# Editing a minibinder against the MO25-like protein At5g47540

The target was the MO25-like protein At5g47540, from the flowering plant group Pentapetalae. The sequence used may represent just one domain of it.

Target sequence: MLLDRSNSAVMTRYVSSRDNLMILMNLLRESSKSIQIEAFHVFKLFAANQHKPLDIVSILVANRSKLLRLFADFKLDKEDEQFEADKAQVVREIATLEPKEGP

Its site was mostly helical, a stretch of hydrophobic side chains with polar and charged residues among them. The binder was a 93-residue minibinder.

Starting design: SREELDEALETARRRIEEIKRSDNPKVRMVKFQSALAYFIIAYERYLGGDDEEFDEKLDRAIDKSSRFGDGSFRKIVEILEYLLRELEKARRR

Here is the predicted structure of the unmutated complex.
Amino acid sequence: MLLDRSNSAVMTRYVSSRDNLMILMNLLRESSKSIQIEAFHVFKLFAANQHKPLDIVSILVANRSKLLRLFADFKLDKEDEQFEADKAQVVREIATLEPKEGP
Amino acid sequence: SREELDEALETARRRIEEIKRSDNPKVRMVKFQSALAYFIIAYERYLGGDDEEFDEKLDRAIDKSSRFGDGSFRKIVEILEYLLRELEKARRR
């Protein structure tokens, strides 16, 4: 439930930030699991945004295979049902994301 | 809920202290992004997203998050500490 306010004005600006998305995707690739976990919890907001601008969609689609591989390998040391549910939702959002075409 | 607000504020406070103590730029960046996200949620859920000054501070923090590491670290910490104080005051009203 925490982090599901994707359509508020300030949150929308945050999750529409191309630069911050790129930062978070790089942090997801860090070898430190603590950095990866925190980056994932923020990245969830970007994935959950139902009003993604075209440049966000383009970046996610261009990196879809890398992201899906990363999430397939991403496991916590202990079982966490909420983490697995969140990860499954993010994977579903990324896997089904369609590029928007011009007019 | 008030419990979710309290958790978000405590998490944000912890992130600020970790940023201040760390010399690893990757740790600083992820802690900053996390603190900012929690502040945005707290602002919109518990202050109604309806305070122009607070909105501007959040917007500035969003812009600076993409430029973290170019000398803006201290200003970012100042912004985050200001936001924390304002949210704590709003909770107690």

In the starting model, the binder's second helix ran along the site, from target Val10, Met11 and Tyr14 at one end to Leu27, Ile35 and Glu38 at the other. The third helix lay beside target Arg13 and Asn20, while the first supplied a salt bridge from binder Arg15 to target Glu38.

Each round tested one edit on the incumbent, the best design so far. All structures and outcomes here were computed, with a predicted interface score standing in for any experiment.

Round 1. S66G, in the third helix, was predicted to bind more tightly and became the incumbent. Binder Ser66 had rested against target Asp19 and made a backbone hydrogen bond to target Asn20. Glycine gave up the Asp19 contact but kept the bond, which needs no side chain. The serine side chain was apparently dispensable, though the contacts did not show why removing it helped.

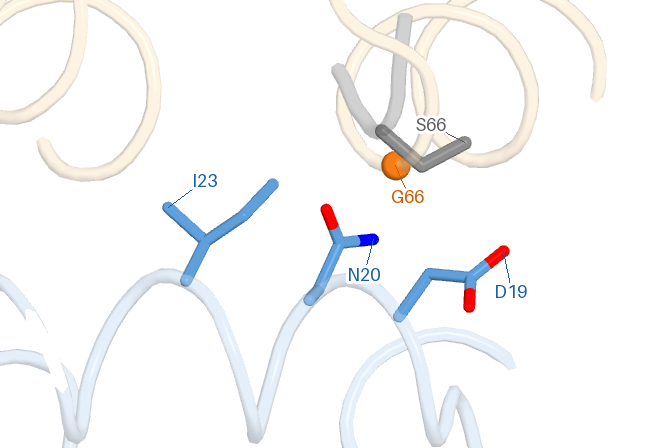
S66G beside target Asp19, Asn20 and Ile23, with the old side chain in gray, the new residue in orange and the target's residues in blue. Each close-up shows one of several predicted models, with close polar atoms joined by dashes; the discussion ignores those that don't recur across predictions.

Round 2. V30F, in the second helix, was far inferior by the score. Binder Val30 had nestled among target Leu27, Ile35, Glu38 and Ala39, and with phenylalanine there the binder could not be placed with confidence. Both side chains are hydrophobic, so the likely problem was a ring too large for a space that suited valine.

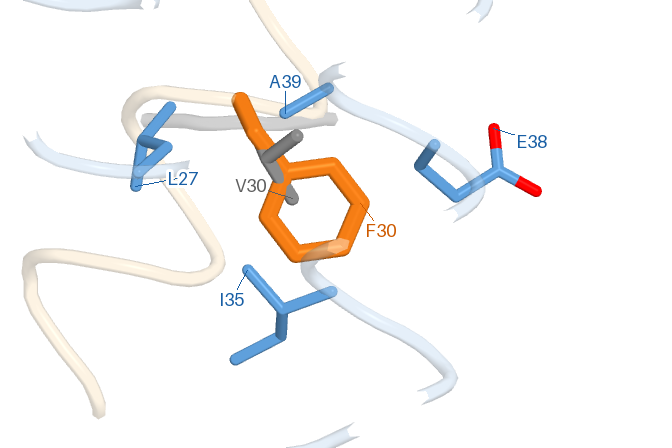
V30F with target Leu27, Ile35, Glu38 and Ala39.

Round 3. With Q33W, also in the second helix, the design was predicted to bind much more weakly. Binder Gln33 had hydrogen-bonded to target Tyr14 and Asn20 while touching Leu24. Tryptophan made a backbone hydrogen bond to Tyr14 and lay against Asn20, Ile23 and Leu24, but formed no bond to Asn20. Binder Val30 also lost target Ile35, and binder Ile62 lost its backbone bond to Asn20, suggesting that the bulky ring disturbed the fit on both sides.

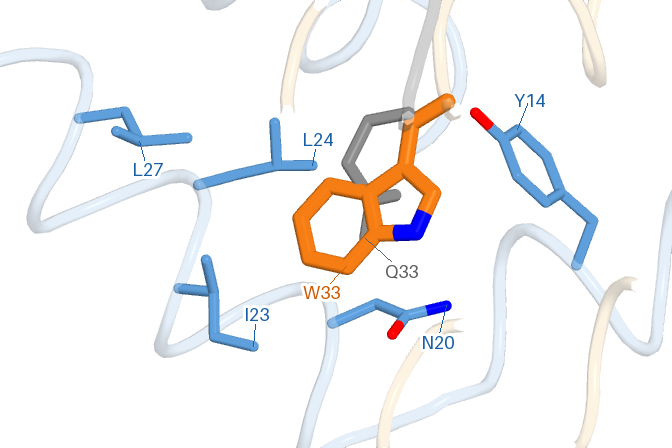
Q33W among target Tyr14, Asn20, Ile23, Leu24 and Leu27.

Round 4. R45M, toward the end of the second helix, scored as inferior to the incumbent. Binder Arg45 had no consistent partner on the target, and methionine only grazed target Arg5. Those contacts did not explain the decline, although arginine may have mattered to the binder's own fold or charge balance.

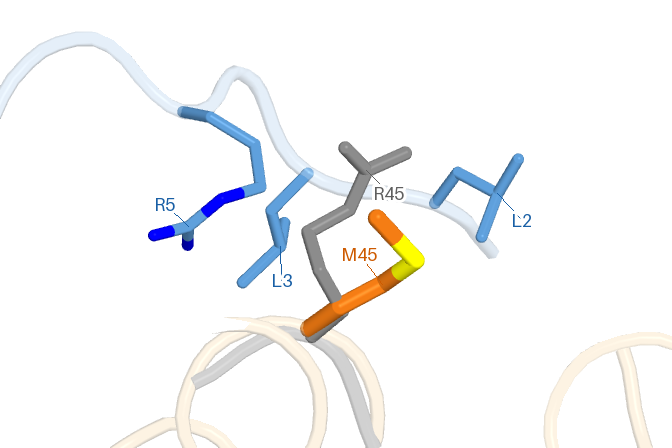
R45M near target Leu2, Leu3 and Arg5.

Round 5. V30H was predicted to bind far more weakly. Valine's fit against target Leu27, Ile35, Glu38 and Ala39 gave way to a complex too uncertain to interpret. Histidine is smaller and more polar than phenylalanine, but it probably still brought too much bulk to this largely nonpolar hollow.

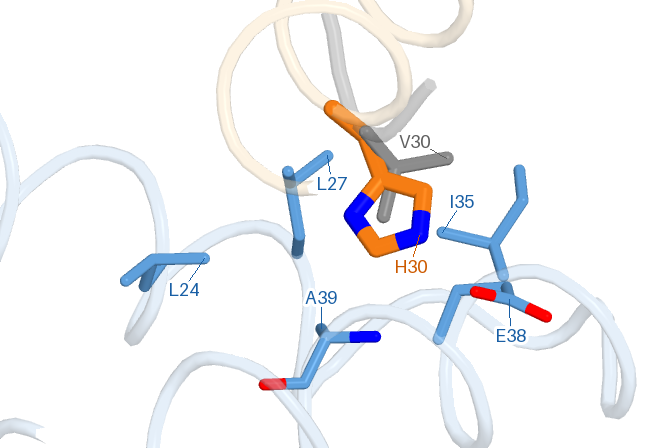
V30H with target Leu24, Leu27, Ile35, Glu38 and Ala39.

Round 6. I62R, in the third helix, was inferior by the score. Binder Ile62 had leaned on target Tyr14 and made a backbone hydrogen bond to target Asn20. Arginine still touched Tyr14 and also reached target Arg13, but the bond disappeared. That loss, perhaps together with two positive charges side by side, plausibly outweighed the added contact.

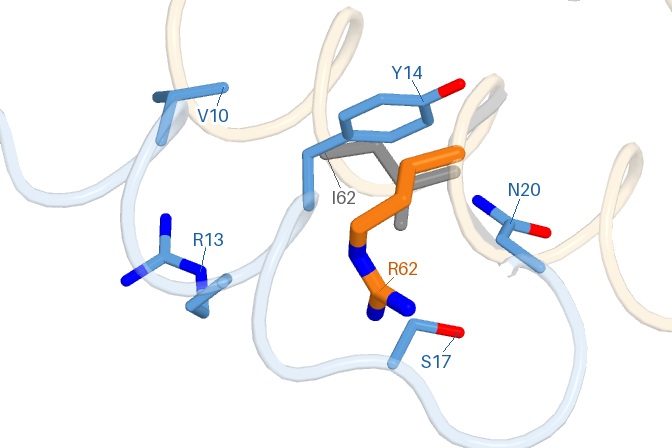
I62R beside target Arg13, Tyr14 and Asn20.

Round 7. E7Y, in the first helix, left the score about level and was not kept. Neither glutamate nor tyrosine held a lasting contact with the target, which may be why trading a charge for an aromatic ring mattered so little.

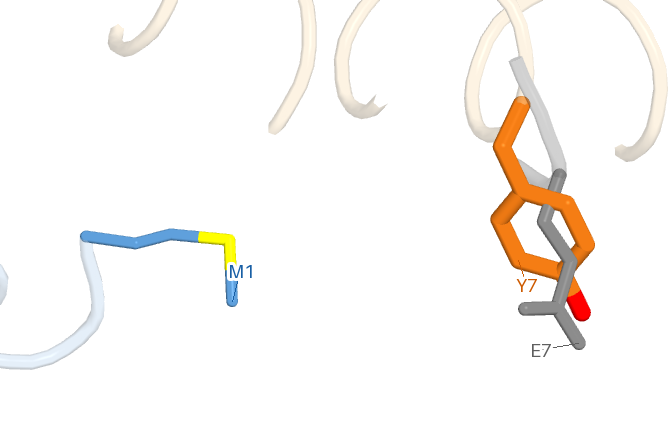
E7Y shown with target Met1.

Round 8. M29V, in the second helix, made no appreciable difference to predicted binding, so methionine stayed. Binder Met29 had sat against target Ile23, whereas the shorter valine merely brushed Ile23 and Leu27. Elsewhere, binder Glu44 gained a hydrogen bond to target Ser6. Either the changes offset each other or the methionine contact contributed little.

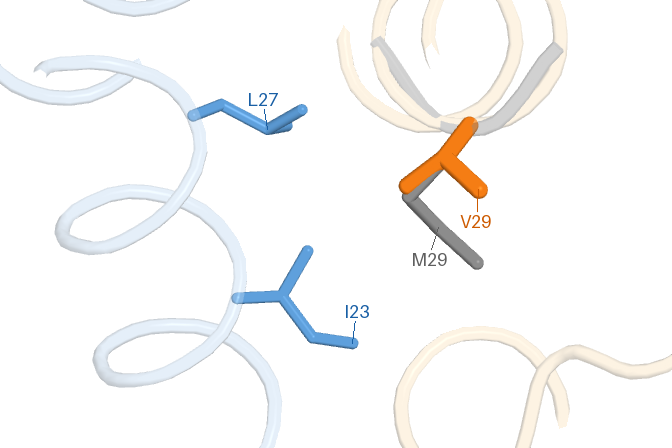
M29V next to target Ile23 and Leu27.

Round 9. E7M scored much like the incumbent, which remained in place. Methionine, like glutamate and tyrosine, found no steady partner on the target. Binder Glu44 stopped packing against target Ser8, at no evident cost.

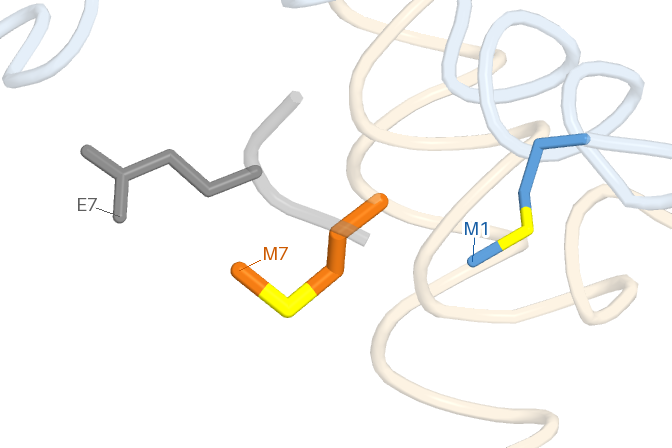
E7M shown with target Met1.

Round 10. E44W, late in the second helix, was predicted to bind more weakly. Binder Glu44 had touched target Ser8 and hydrogen-bonded to the backbone of target Met11. Tryptophan lay against Ser6 and Ser8 without that bond. A carboxylate can accept hydrogen bonds from backbone NH groups, a job the indole ring is poorly equipped to take over.

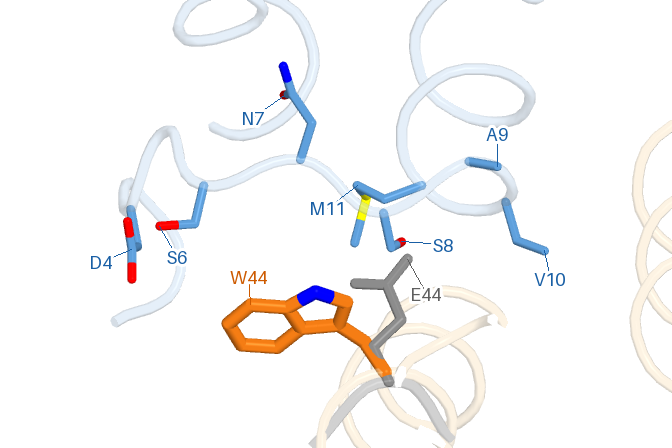
E44W with target Ser6, Ser8, Val10 and Met11.

Round 11. G66N gave a design that was inferior by the score. Asparagine reached target Ile23, but the backbone hydrogen bond from binder Gly66 to target Asn20 was gone. Setting a polar amide against a hydrophobic side chain was probably a poor exchange for it.

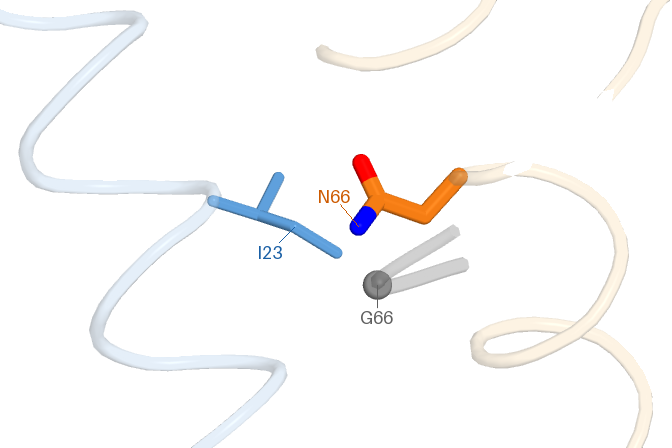
G66N near target Ile23, with the old binder laid onto the new pose.

Round 12. For V30R, predicted binding was far weaker. As with the other replacements of binder Val30, no reliable arrangement of the complex emerged. Target Glu38 might have seemed a partner for arginine, but the space it lined with Leu27, Ile35 and Ala39 apparently could not accommodate a long, charged side chain.

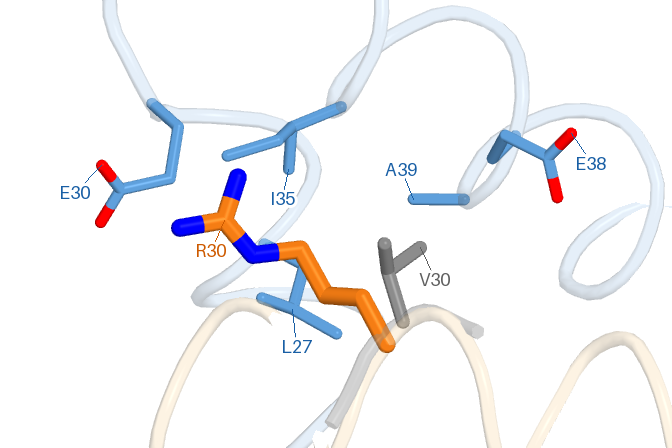
V30R laid onto the earlier design's pose, with target Leu27, Glu30, Ile35, Glu38 and Ala39.

Round 13. G66R was predicted to bind more weakly. Arginine met target Asp19, but binder positions 66 and 62 both lost their backbone hydrogen bonds to target Asn20. Binder Glu44 picked up a bond to the backbone of target Ser8. Neither that nor the nearby opposite charge seemed to make up for the looser hold on Asn20.

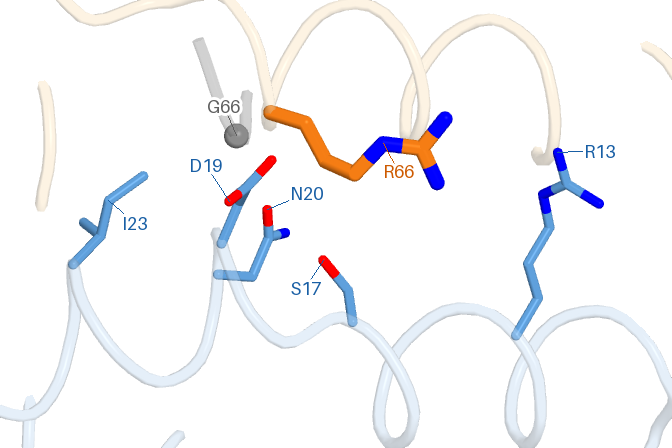
G66R beside target Asp19, Asn20 and Ile23.

Round 14. I62W came out inferior by the score. Tryptophan kept isoleucine's contact with target Tyr14 and added Arg13, but lost the backbone bond to Asn20. Binder Ser65 and Gly66 lost their hydrogen bonds to Asn20 too, and binder Asp59 parted from Arg13. The large ring may have shifted this whole stretch of the third helix.

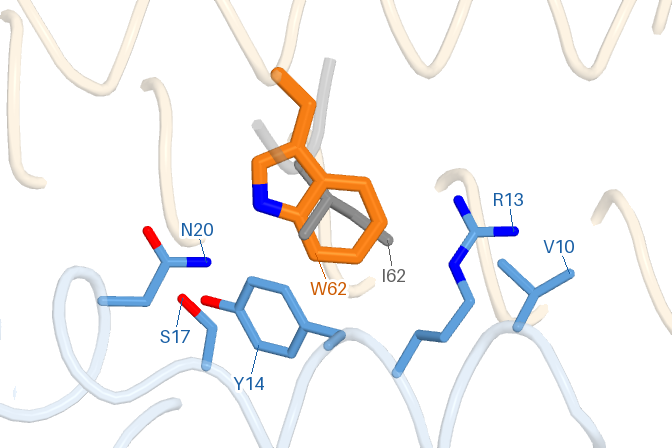
I62W with target Arg13, Tyr14, Ser17 and Asn20.

Round 15. Y38I, in the second helix, was superior by the score and joined S66G in the incumbent. Neither tyrosine nor isoleucine made a persistent contact with the target, so direct contacts offered no explanation. The smaller aliphatic side chain might have helped the binder's own helices settle together, but that remained a guess.

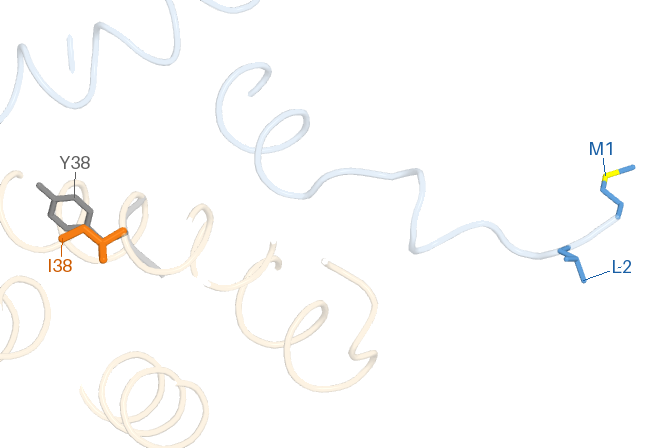
Y38I shown with target Met1 and Leu2.

Round 16. I40Y, two residues along, was predicted to bind more weakly than the new incumbent. Binder Ile40 had fitted against target Val10, Met11 and Tyr14, and tyrosine exchanged Met11 for Arg13. Binder Glu44 also lost both its packing and its backbone hydrogen bond with Met11. There were apparent gains: binder Gln33 packed against target Asn20, binder Ser34 touched and hydrogen-bonded to target Glu38, and binder Glu18 no longer sat near that like charge. Losing the grip on Met11 seemingly counted for more.

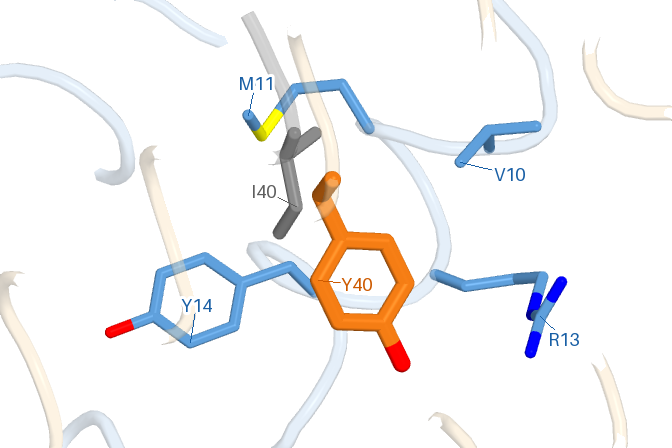
I40Y among target Val10, Met11, Arg13 and Tyr14.

Round 17. E44W, now tried alongside Y38I, was again inferior by the score. In this incumbent, binder Glu44 hydrogen-bonded to the backbones of target Val10 and Met11 and rested against Met11. Tryptophan instead touched target Asp4, Asn7 and Ser8. Seeing the same result in two backgrounds strengthened the case that glutamate's hydrogen bonding was worth more than a broad aromatic surface.

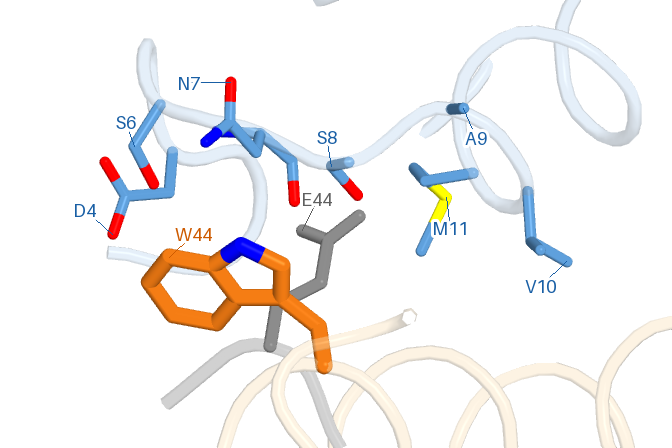
E44W with target Asp4, Asn7, Ser8, Val10 and Met11.

Round 18. G66Y was predicted to bind about as tightly as the incumbent and was not adopted. By now binder Gly66 only skimmed target Asn20 and Ile23, and tyrosine settled against target Asp19. Size alone therefore could not explain the results at this position. Unlike asparagine and arginine earlier, tyrosine replaced a glycine with no steady Asn20 bond to lose, which may have made it easier to tolerate.

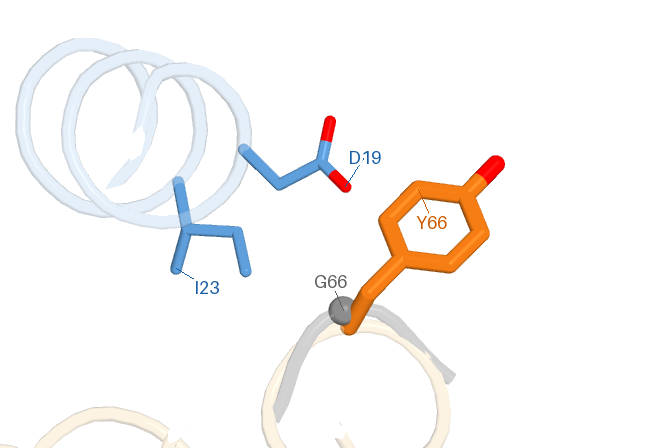
G66Y near target Asp19 and Ile23.

Round 19. I62W, repeated with Y38I present, was far inferior by the score. Tryptophan again lay on target Arg13 and Tyr14 and gave up isoleucine's backbone bond to Asn20. This time binder Leu58 lost target Val10, while binder Glu44 lost its bond to the Val10 backbone and its packing against Met11. Disruption at that end of the site could account for the larger penalty.

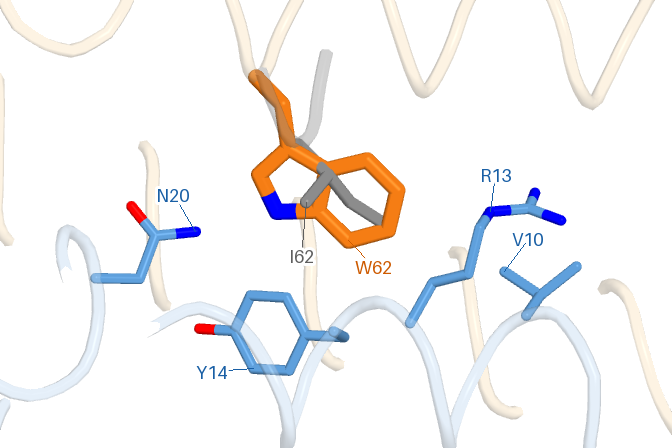
I62W beside target Val10, Arg13, Tyr14 and Asn20.

The best design overall was the incumbent from round 15, carrying S66G and Y38I. It was predicted to bind far more tightly than the starting design, and its interface was modelled with confidence.

Final design: SREELDEALETARRRIEEIKRSDNPKVRMVKFQSALAIFIIAYERYLGGDDEEFDEKLDRAIDKSGRFGDGSFRKIVEILEYLLRELEKARRR

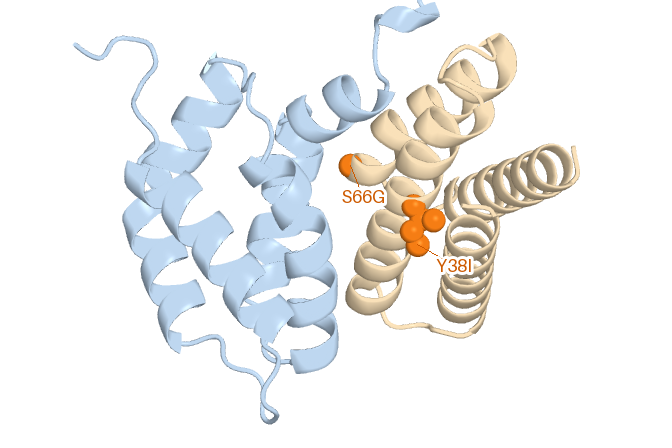
The final complex, with the target in pale blue, the binder in pale orange and the changes from the start, Y38I and S66G, as orange spheres.

For this target, the predictions favored compact hydrophobic side chains at the heart of the interface. The clearest case was binder Val30, set among target Leu27, Ile35, Glu38 and Ala39, where every larger replacement tried fared far worse. Isoleucine was likewise preferred at binder position 40, against target Val10, Met11 and Tyr14, and at position 62, against Tyr14.

They also favored well-placed polar groups: binder Gln33 bonding to target Tyr14 and Asn20, and binder Glu44 bonding to the backbone of target Val10 and Met11. Binder Ser65 and the Ile62 backbone added bonds to Asn20. Salt bridges flanked the final interface, joining binder Arg15 and Lys31 to target Glu38, binder Lys26 to target Glu30, binder Asp55 to target Arg5, and binder Asp59 to target Arg5 and Arg13, although no edit tested them directly.

Glycine at binder position 66 and isoleucine at 38 were favored for reasons the contacts left unclear, while positions 7 and 29 were indifferent to the edits tried. The predictions argued against methionine in place of binder Arg45, asparagine or arginine at 66, and above all bulky replacements at 30, 33, 40, 44 and 62. New contacts never paid off in the score when they came at the cost of hydrogen bonds to target Asn20 or the Met11 backbone.